# Mutations in a nanobody designed against dynein light chain roadblock

Target, a eukaryotic dynein light chain roadblock: MSGYEAEETIKRIKSHKGVQAVLIVNNDGVPIYSSTSDEEFAIDHAALISQLAAKAKSTIRTLDPTNDMTFLRIRSKKHEIMIAPDKEYALIVIQNPNAGTDAEITELA

Starting nanobody (VHH): QVQLVESGGGLVQAEGSLRLSCLVSGDTSNVNLMGWYRQAPGKQREFVARIFRNGNISYADSVRGRFTISKDNSKKTLYLQMGSLQPEDTAVYYCRLYSDISYWGQGTQVTVSS

In silico complex, binder last:
């Protein structure tokens, strides 16, 4: 992904409702771009999510050696985290989990 | 699982030097980065230095030029060489390691007297 393509993609993602942070990480889990000035946030998410994504990739390959993980989405109570791997980099997006259909419509008794 | 044990803390006079060590035991096959943090009394824990798997190093502005982080993979040990120490460097220093999860050591006290 070229520098121009990366910048335009980041601008488009940041404009989406609920996006709280956008990170680009290299294959070692080092953040090379962060949309937030909170360095510890960026380091924590880059390092830990990269490890989780690597394990998910390995799992997919173990289940089917002809397959590849192309996208991972993790939903938690407070966030939705999306990981899109590319050859040398991965894009990580952290957003509000209620940016679409709201959790209030799924209230349980 | 990973365990981290810091050592090398103590009392030192201002302008003095100390070297902290962090011995890593357990599975280190997928370590992304390691680093040092510190916590002074009444303050939040703050970043000091980190070293990434690819060798990139970063320092907090307050210690740049005075502290040096390094590692010895054969000894499974992370180091922090602290020079030109000042009373403001007084804190408990913690080793941190990122792999599958984040691990912390128990900390070692550094006290810098004037």
């Amino acid at each position: 992904m070229s520098g121009y393509e990366a910048e335009e993609t980041i601008k488009r993602i940041k404009s989406h409702k609920g996006v709280q942070a956008v990170l680009i990480v290299n294959n070692d889990g080092v953040p090379i771009y962060s949309s937030t000035s909170d360095e510890e946030f960026a380091i924590d998410h880059a390092a830990l999510i990269s490890q989780l994504a690597a394990k998910a990739k390995s799992t997919i390959r173990t289940l089917d050696p002809t397959n590849d993980m192309t996208f991972l989405r993790i939903r938690s109570k407070k966030h939705e985290i999306m990981i899109a791997p590319d050859k040398e980099y991965a894009l990580i997006v952290i957003q509000n989990p209620n940016a679409g259909t709201d959790a209030e419509i799924t209230e349980l008794a | 699982q990973v365990q981290l044990v810091e050592s090398g803390g103590g009392l030192v006079q201002a302008e003095g030097s100390l070297r902290l060590s962090c011995l890593v035991s357990g599975d280190t096959s997928n370590v992304n980065l390691m680093g040092w943090y510190r916590q002074a009394p009444g303050k939040q824990r703050e970043f000091v230095a980190r070293i990434f798997r690819n060798g990139n190093i970063s320092y907090a502005d307050s210690v740049r030029g005075r502290f040096t982080i390094s590692k010895d993979n054969s000894k499974k040990t992370l180091y922090l060489q602290m020079g030109s120490l000042q009373p403001e460097d007084t804190a408990v220093y913690y080793c941190r390691l990122y792999s599958d999860i984040s691990y912390w050591g128990q900390g070692t006290q550094v006290t810098v007297s004037s």

The site was a helical stretch of the target, acidic at E39, E40 and D44 and nonpolar at I43, A47 and L48, together with a neighboring loop carrying D28 and V30. Farther along the helix, target Q51 offered hydrogen bonds. All structures and outcomes here are computational predictions, untested by experiment.

Numbering is sequential along each chain, without an antibody scheme. Mutations always refer to the nanobody, and each step was compared with the parent sequence, the best design up to that point.

## Step 1: R50Q + N54H + D100G

R50Q + N54H + D100G was predicted to be very harmful. The variant could not be placed reliably on the target. In CDR2, R50 had formed salt bridges with target E39 and E40 and rested against I43, whereas N54 and CDR3 residue D100 only grazed the site. Neutral glutamine cannot form salt bridges, making R50Q the likeliest cause. The parent sequence was kept.

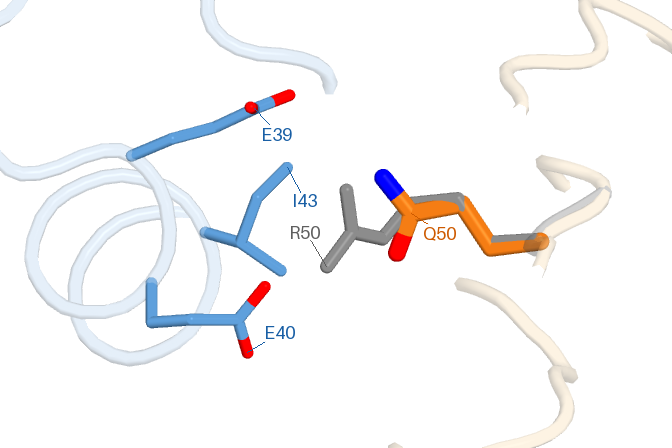
R50Q, overlaid on the parent's pose near target E39, E40 and I43, with the old side chain gray, the new one orange and target residues blue. Each close-up shows one of several predicted models, with close polar atoms joined by dashes; the description keeps to bonds found in a majority of the models.

## Step 2: V31A + S99E

V31A + S99E gave a large predicted loss and was discarded. No dependable binding mode emerged. V31 in CDR1 had made no lasting contact, and S99 in CDR3 only brushed target L48 and Q51, so lost contacts explain little. Added negative charge may have suited the acidic site poorly.

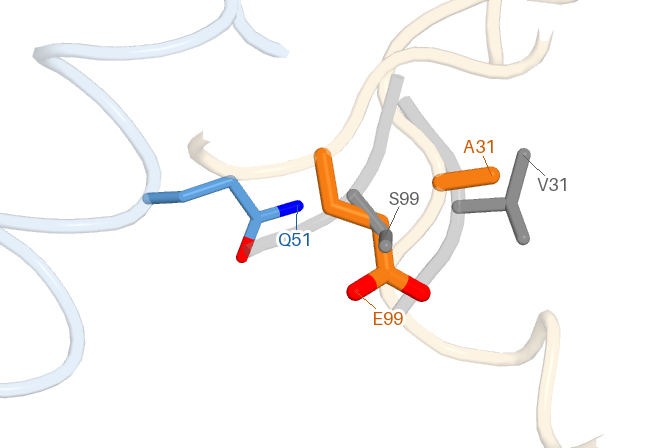
V31A and S99E, overlaid on the parent's pose near target Q51.

## Step 3: N54D + S99A

N54D + S99A was predicted to destabilize the complex severely and was dropped. The nanobody's position became uncertain. N54 had lain at the edge of target N26, D28 and V30, where aspartate might be repelled by D28, although a contribution from S99A cannot be excluded.

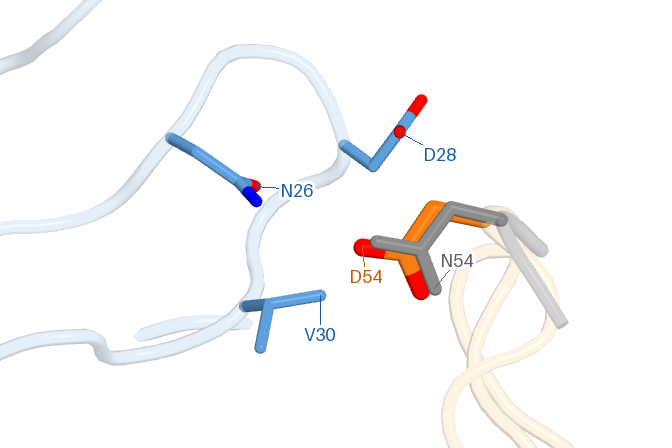
N54D, overlaid on the parent's pose near target N26, D28 and V30.

## Step 4: N54Q + S102M

N54Q + S102M was predicted to be harmful, leaving the parent sequence in place. Q54 kept only a faint contact with target D28. In CDR3, M102 packed against target L48, which serine had hardly reached, and nanobody R96 gained a salt bridge with E40. These seemingly favorable contacts do not explain the loss.

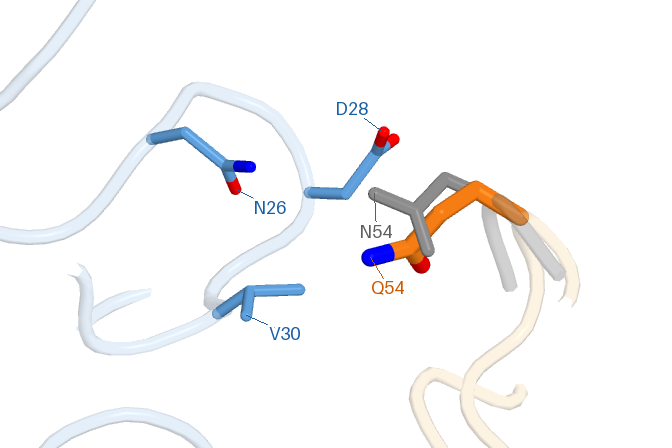
N54Q beside target N26, D28 and V30.

## Step 5: N30T + R53Y + S102V

A large predicted loss followed N30T + R53Y + S102V, which was not retained. T30 in CDR1 preserved the backbone hydrogen bond to target Q51, and V102 packed against L48. In CDR2, however, R53 had formed a salt bridge with target D28, and tyrosine found no lasting partner. Losing that charge pair is a plausible explanation.

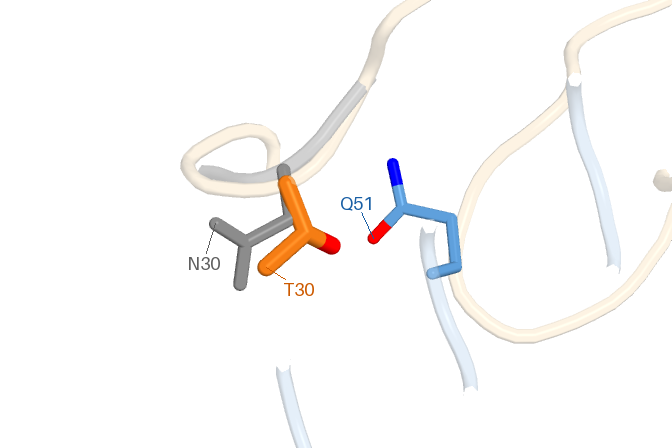
N30T beside target Q51.

## Step 6: N30H + L33W + S99N

N30H + L33W + S99N was predicted to be strongly harmful and was set aside. No reliable complex was obtained. L33 in CDR1 had sat just within reach of target I43 and A47, where bulky tryptophan may not fit, but the three mutations could not be separated.

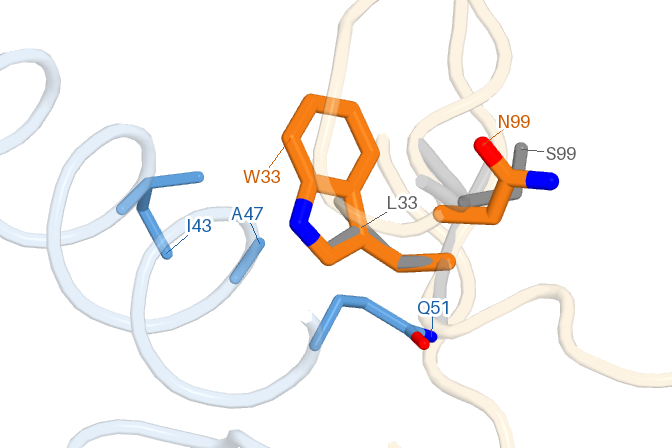
L33W and S99N, overlaid on the parent's pose near target I43, A47 and Q51.

## Step 7: R53Y + D100P

R53Y + D100P was rejected with a large predicted loss. Its placement on the target was unresolved. As in step 5, the charge that paired with target D28 was removed. Proline, which restricts the backbone, may also have distorted CDR3 near target L48 and Q51.

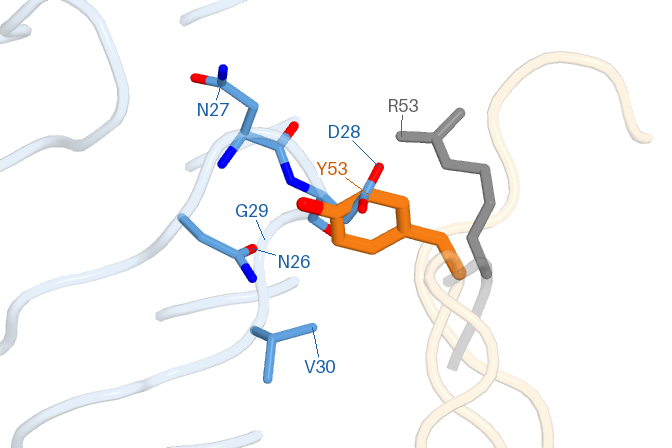
R53Y, overlaid on the parent's pose near target N26, N27, D28, G29 and V30.

## Step 8: R50F + S99H

R50F + S99H was predicted to destabilize the complex greatly, so the parent sequence stood. The variant lacked a credible pose. Phenylalanine could in principle pack against target I43, but it offers no charge to E39 and E40. Histidine also added bulk near target L48 and Q51.

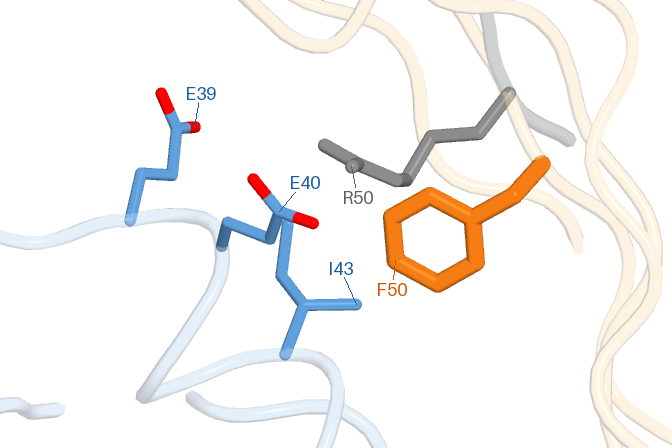
R50F with target E39, E40 and I43.

## Step 9: R50K + S99H

R50K + S99H also produced a large predicted loss and was discarded. Restoring positive charge at position 50 did not restore a well-defined complex. Lysine may lack the reach and broad hydrogen-bonding group with which arginine spanned both target glutamates, or the shared S99H may have been damaging itself.

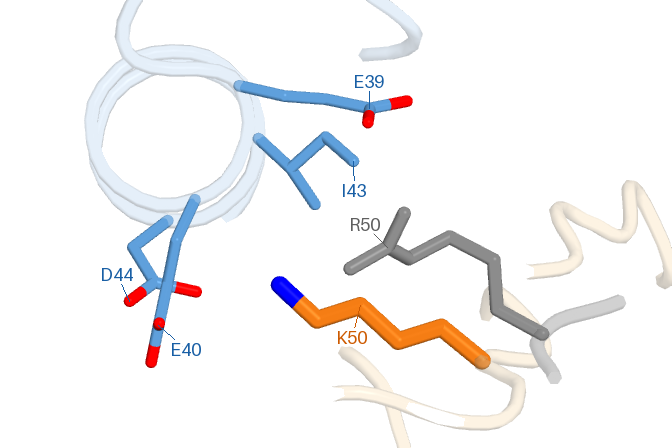
R50K with target E39, E40, I43 and D44.

## Step 10: R50V + Y98R

R50V + Y98R was predicted to be very harmful and went no further. The docking was again uncertain. Y98 in CDR3 had covered target I43, D44, A47 and L48 while hydrogen-bonding to D44. Arginine is probably a poor match for that largely nonpolar patch, and valine could not replace the R50 salt bridges.

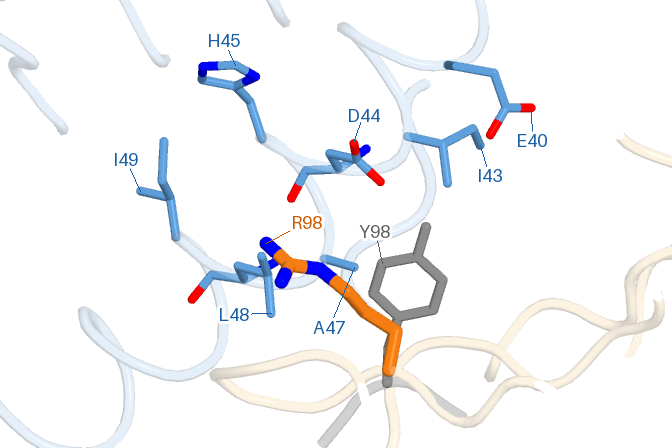
Y98R, overlaid on the parent's pose near target E40, I43, D44, A47 and L48.

## Step 11: L33Q + Y98V + D100E

L33Q + Y98V + D100E brought a large predicted loss and was dropped. No trustworthy arrangement was found. L33 and D100 had been marginal contacts, so suspicion falls on valine, which has neither tyrosine's broad ring nor its hydroxyl for target D44.

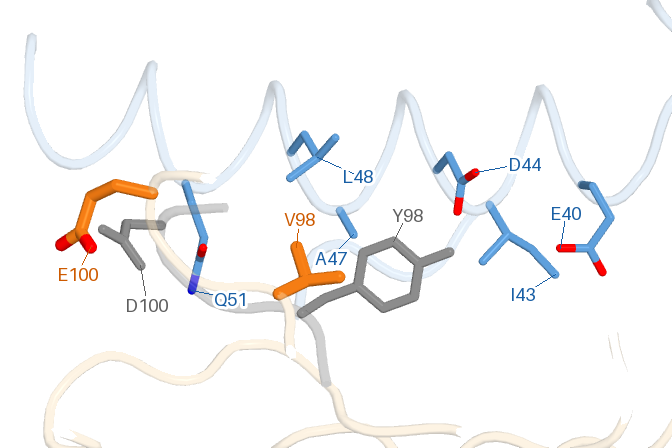
Y98V and D100E with target E40, I43, D44, A47, L48 and Q51.

## Step 12: F52W + Y98L

F52W + Y98L was predicted to be highly destabilizing and was not adopted. In CDR2, W52 packed against target V30 and I43, as phenylalanine had. L98 retained A47 and L48 but lost I43 and D44, including the hydrogen bond, which may account for the result. Nanobody N32 switched its hydrogen bond from the backbone of target A47 to that of D28 and now packed against A47.

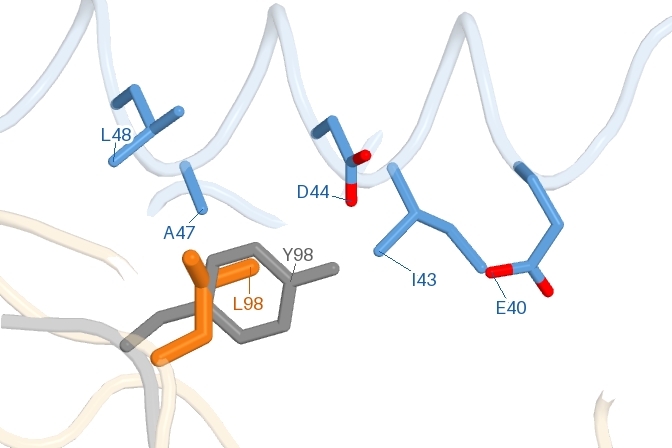
Y98L beside target E40, I43, D44, A47 and L48.

## Step 13: F52W + D100F + I101A

F52W + D100F + I101A was predicted to be helpful and became the parent sequence. W52 now lay against target G29, V30, P31 and A47, between loop and helix. F100 packed against Q51 and K55, whereas aspartate had only skimmed L48 and Q51. A101, like isoleucine, made little contact with L48. Nanobody N54 gained packing on target D28, while N32 lost its hydrogen bond to Q51 and Y98 its packing on I43.

Broader aromatic packing probably outweighed these losses, though no mutation was isolated. The presence of W52 in both variants points further to Y98L as the problem in step 12.

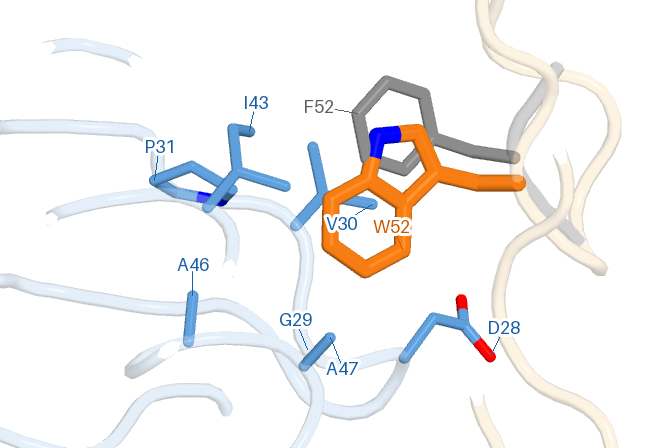
F52W beside target D28, G29, V30, P31, I43, A46 and A47.

## Step 14: L33R + R96Q

L33R + R96Q gave a large predicted loss, and the step 13 sequence was kept. The complex became poorly defined. L33 had packed against target A47, an unpromising place for a long, charged side chain, and glutamine removed the salt bridge from R96 in CDR3 to target D44. Either could be responsible.

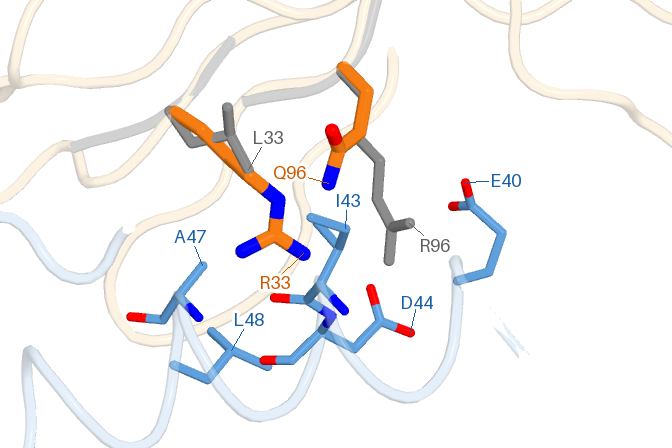
L33R and R96Q, overlaid on the parent's pose near target E40, I43, D44, A47 and L48.

## Step 15: S99N + S102I

S99N + S102I was predicted to stabilize the complex and was carried forward. I102 packed against target L48, while N99 only brushed Q51. Nanobody N32 recovered its hydrogen bond to Q51, N56 packed against target V30, and R96 added a salt bridge with E40. Covering L48 may have helped, but methionine and valine had also reached it in losing variants, so that contact alone did not ensure a gain.

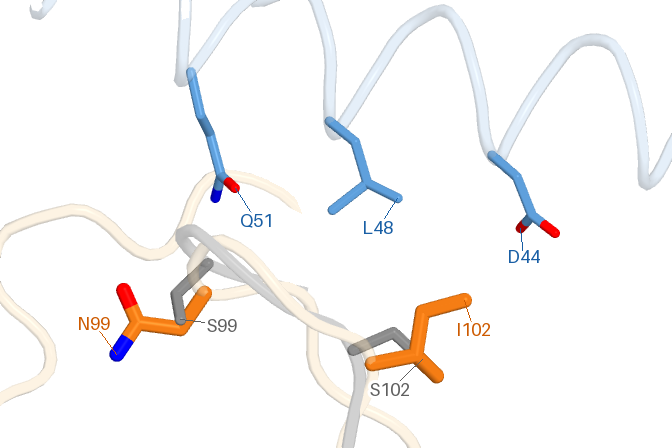
S99N and S102I beside target D44, L48 and Q51.

## Step 16: N30R + R50S

N30R + R50S was predicted to be very harmful, and the parent sequence was retained. R30 kept the backbone hydrogen bond to target Q51, but S50 had no persistent contact. Framework residues moved in: R45 paired with target E40, and F47 packed against E39 and I43. Meanwhile, nanobody Y37 lost its hydrogen bond to E40, and N32 and L33 their packing on A47. Removing R50 apparently shifted the interface.

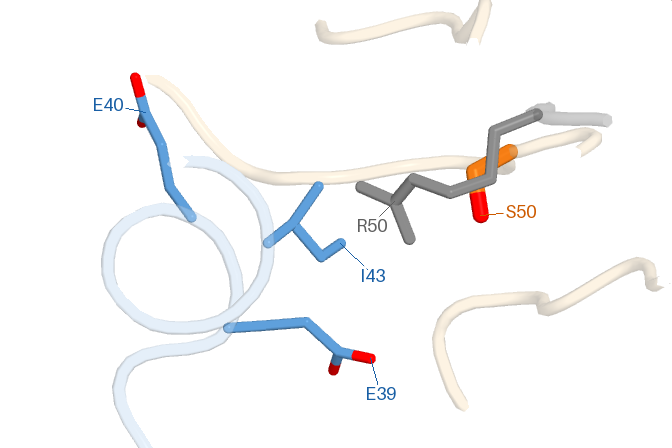
R50S with target E39, E40 and I43.

## Final design and target preferences

The best design came from step 15 and carried F52W + S99N + D100F + I101A + S102I. It showed a large predicted gain over the start and a confidently modelled interface.

Final sequence: QVQLVESGGGLVQAEGSLRLSCLVSGDTSNVNLMGWYRQAPGKQREFVARIWRNGNISYADSVRGRFTISKDNSKKTLYLQMGSLQPEDTAVYYCRLYNFAIYWGQGTQVTVSS

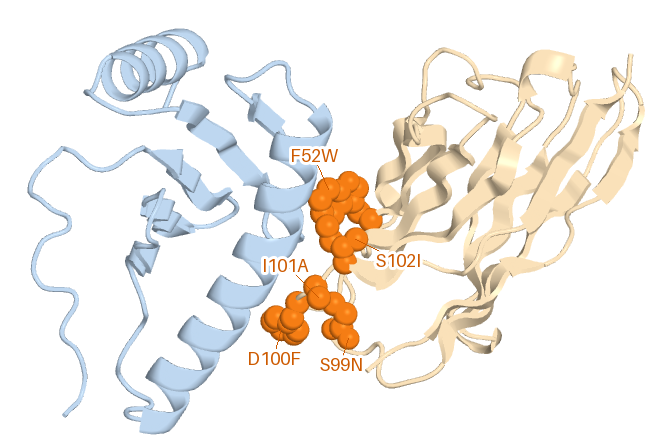
The final complex, with the target pale blue, the nanobody pale orange and side chains differing from the start as orange spheres.

The predictions favored arginine at nanobody positions 50 and 96, facing target E39, E40 and D44, with framework Y37 hydrogen-bonding to E40. They favored tyrosine at 98, combining packing on target A47 and L48 with a hydrogen bond to D44. Around this core, the best design placed W52 against the target's G29–P31 loop, F100 against Q51 and K55, and I102 against L48. Nanobody L33 covered target A47, while N32 and backbone groups at 30, 98 and 100 hydrogen-bonded to Q51.

The predictions argued against replacing R50, even with lysine, and against replacing R53, R96 or Y98, although R53's salt bridge was not among the final contacts. Bulky or polar residues at 33, substitutions at 54 and added negative charge also appeared only in losing variants. Because every step combined mutations, these preferences remain inferences.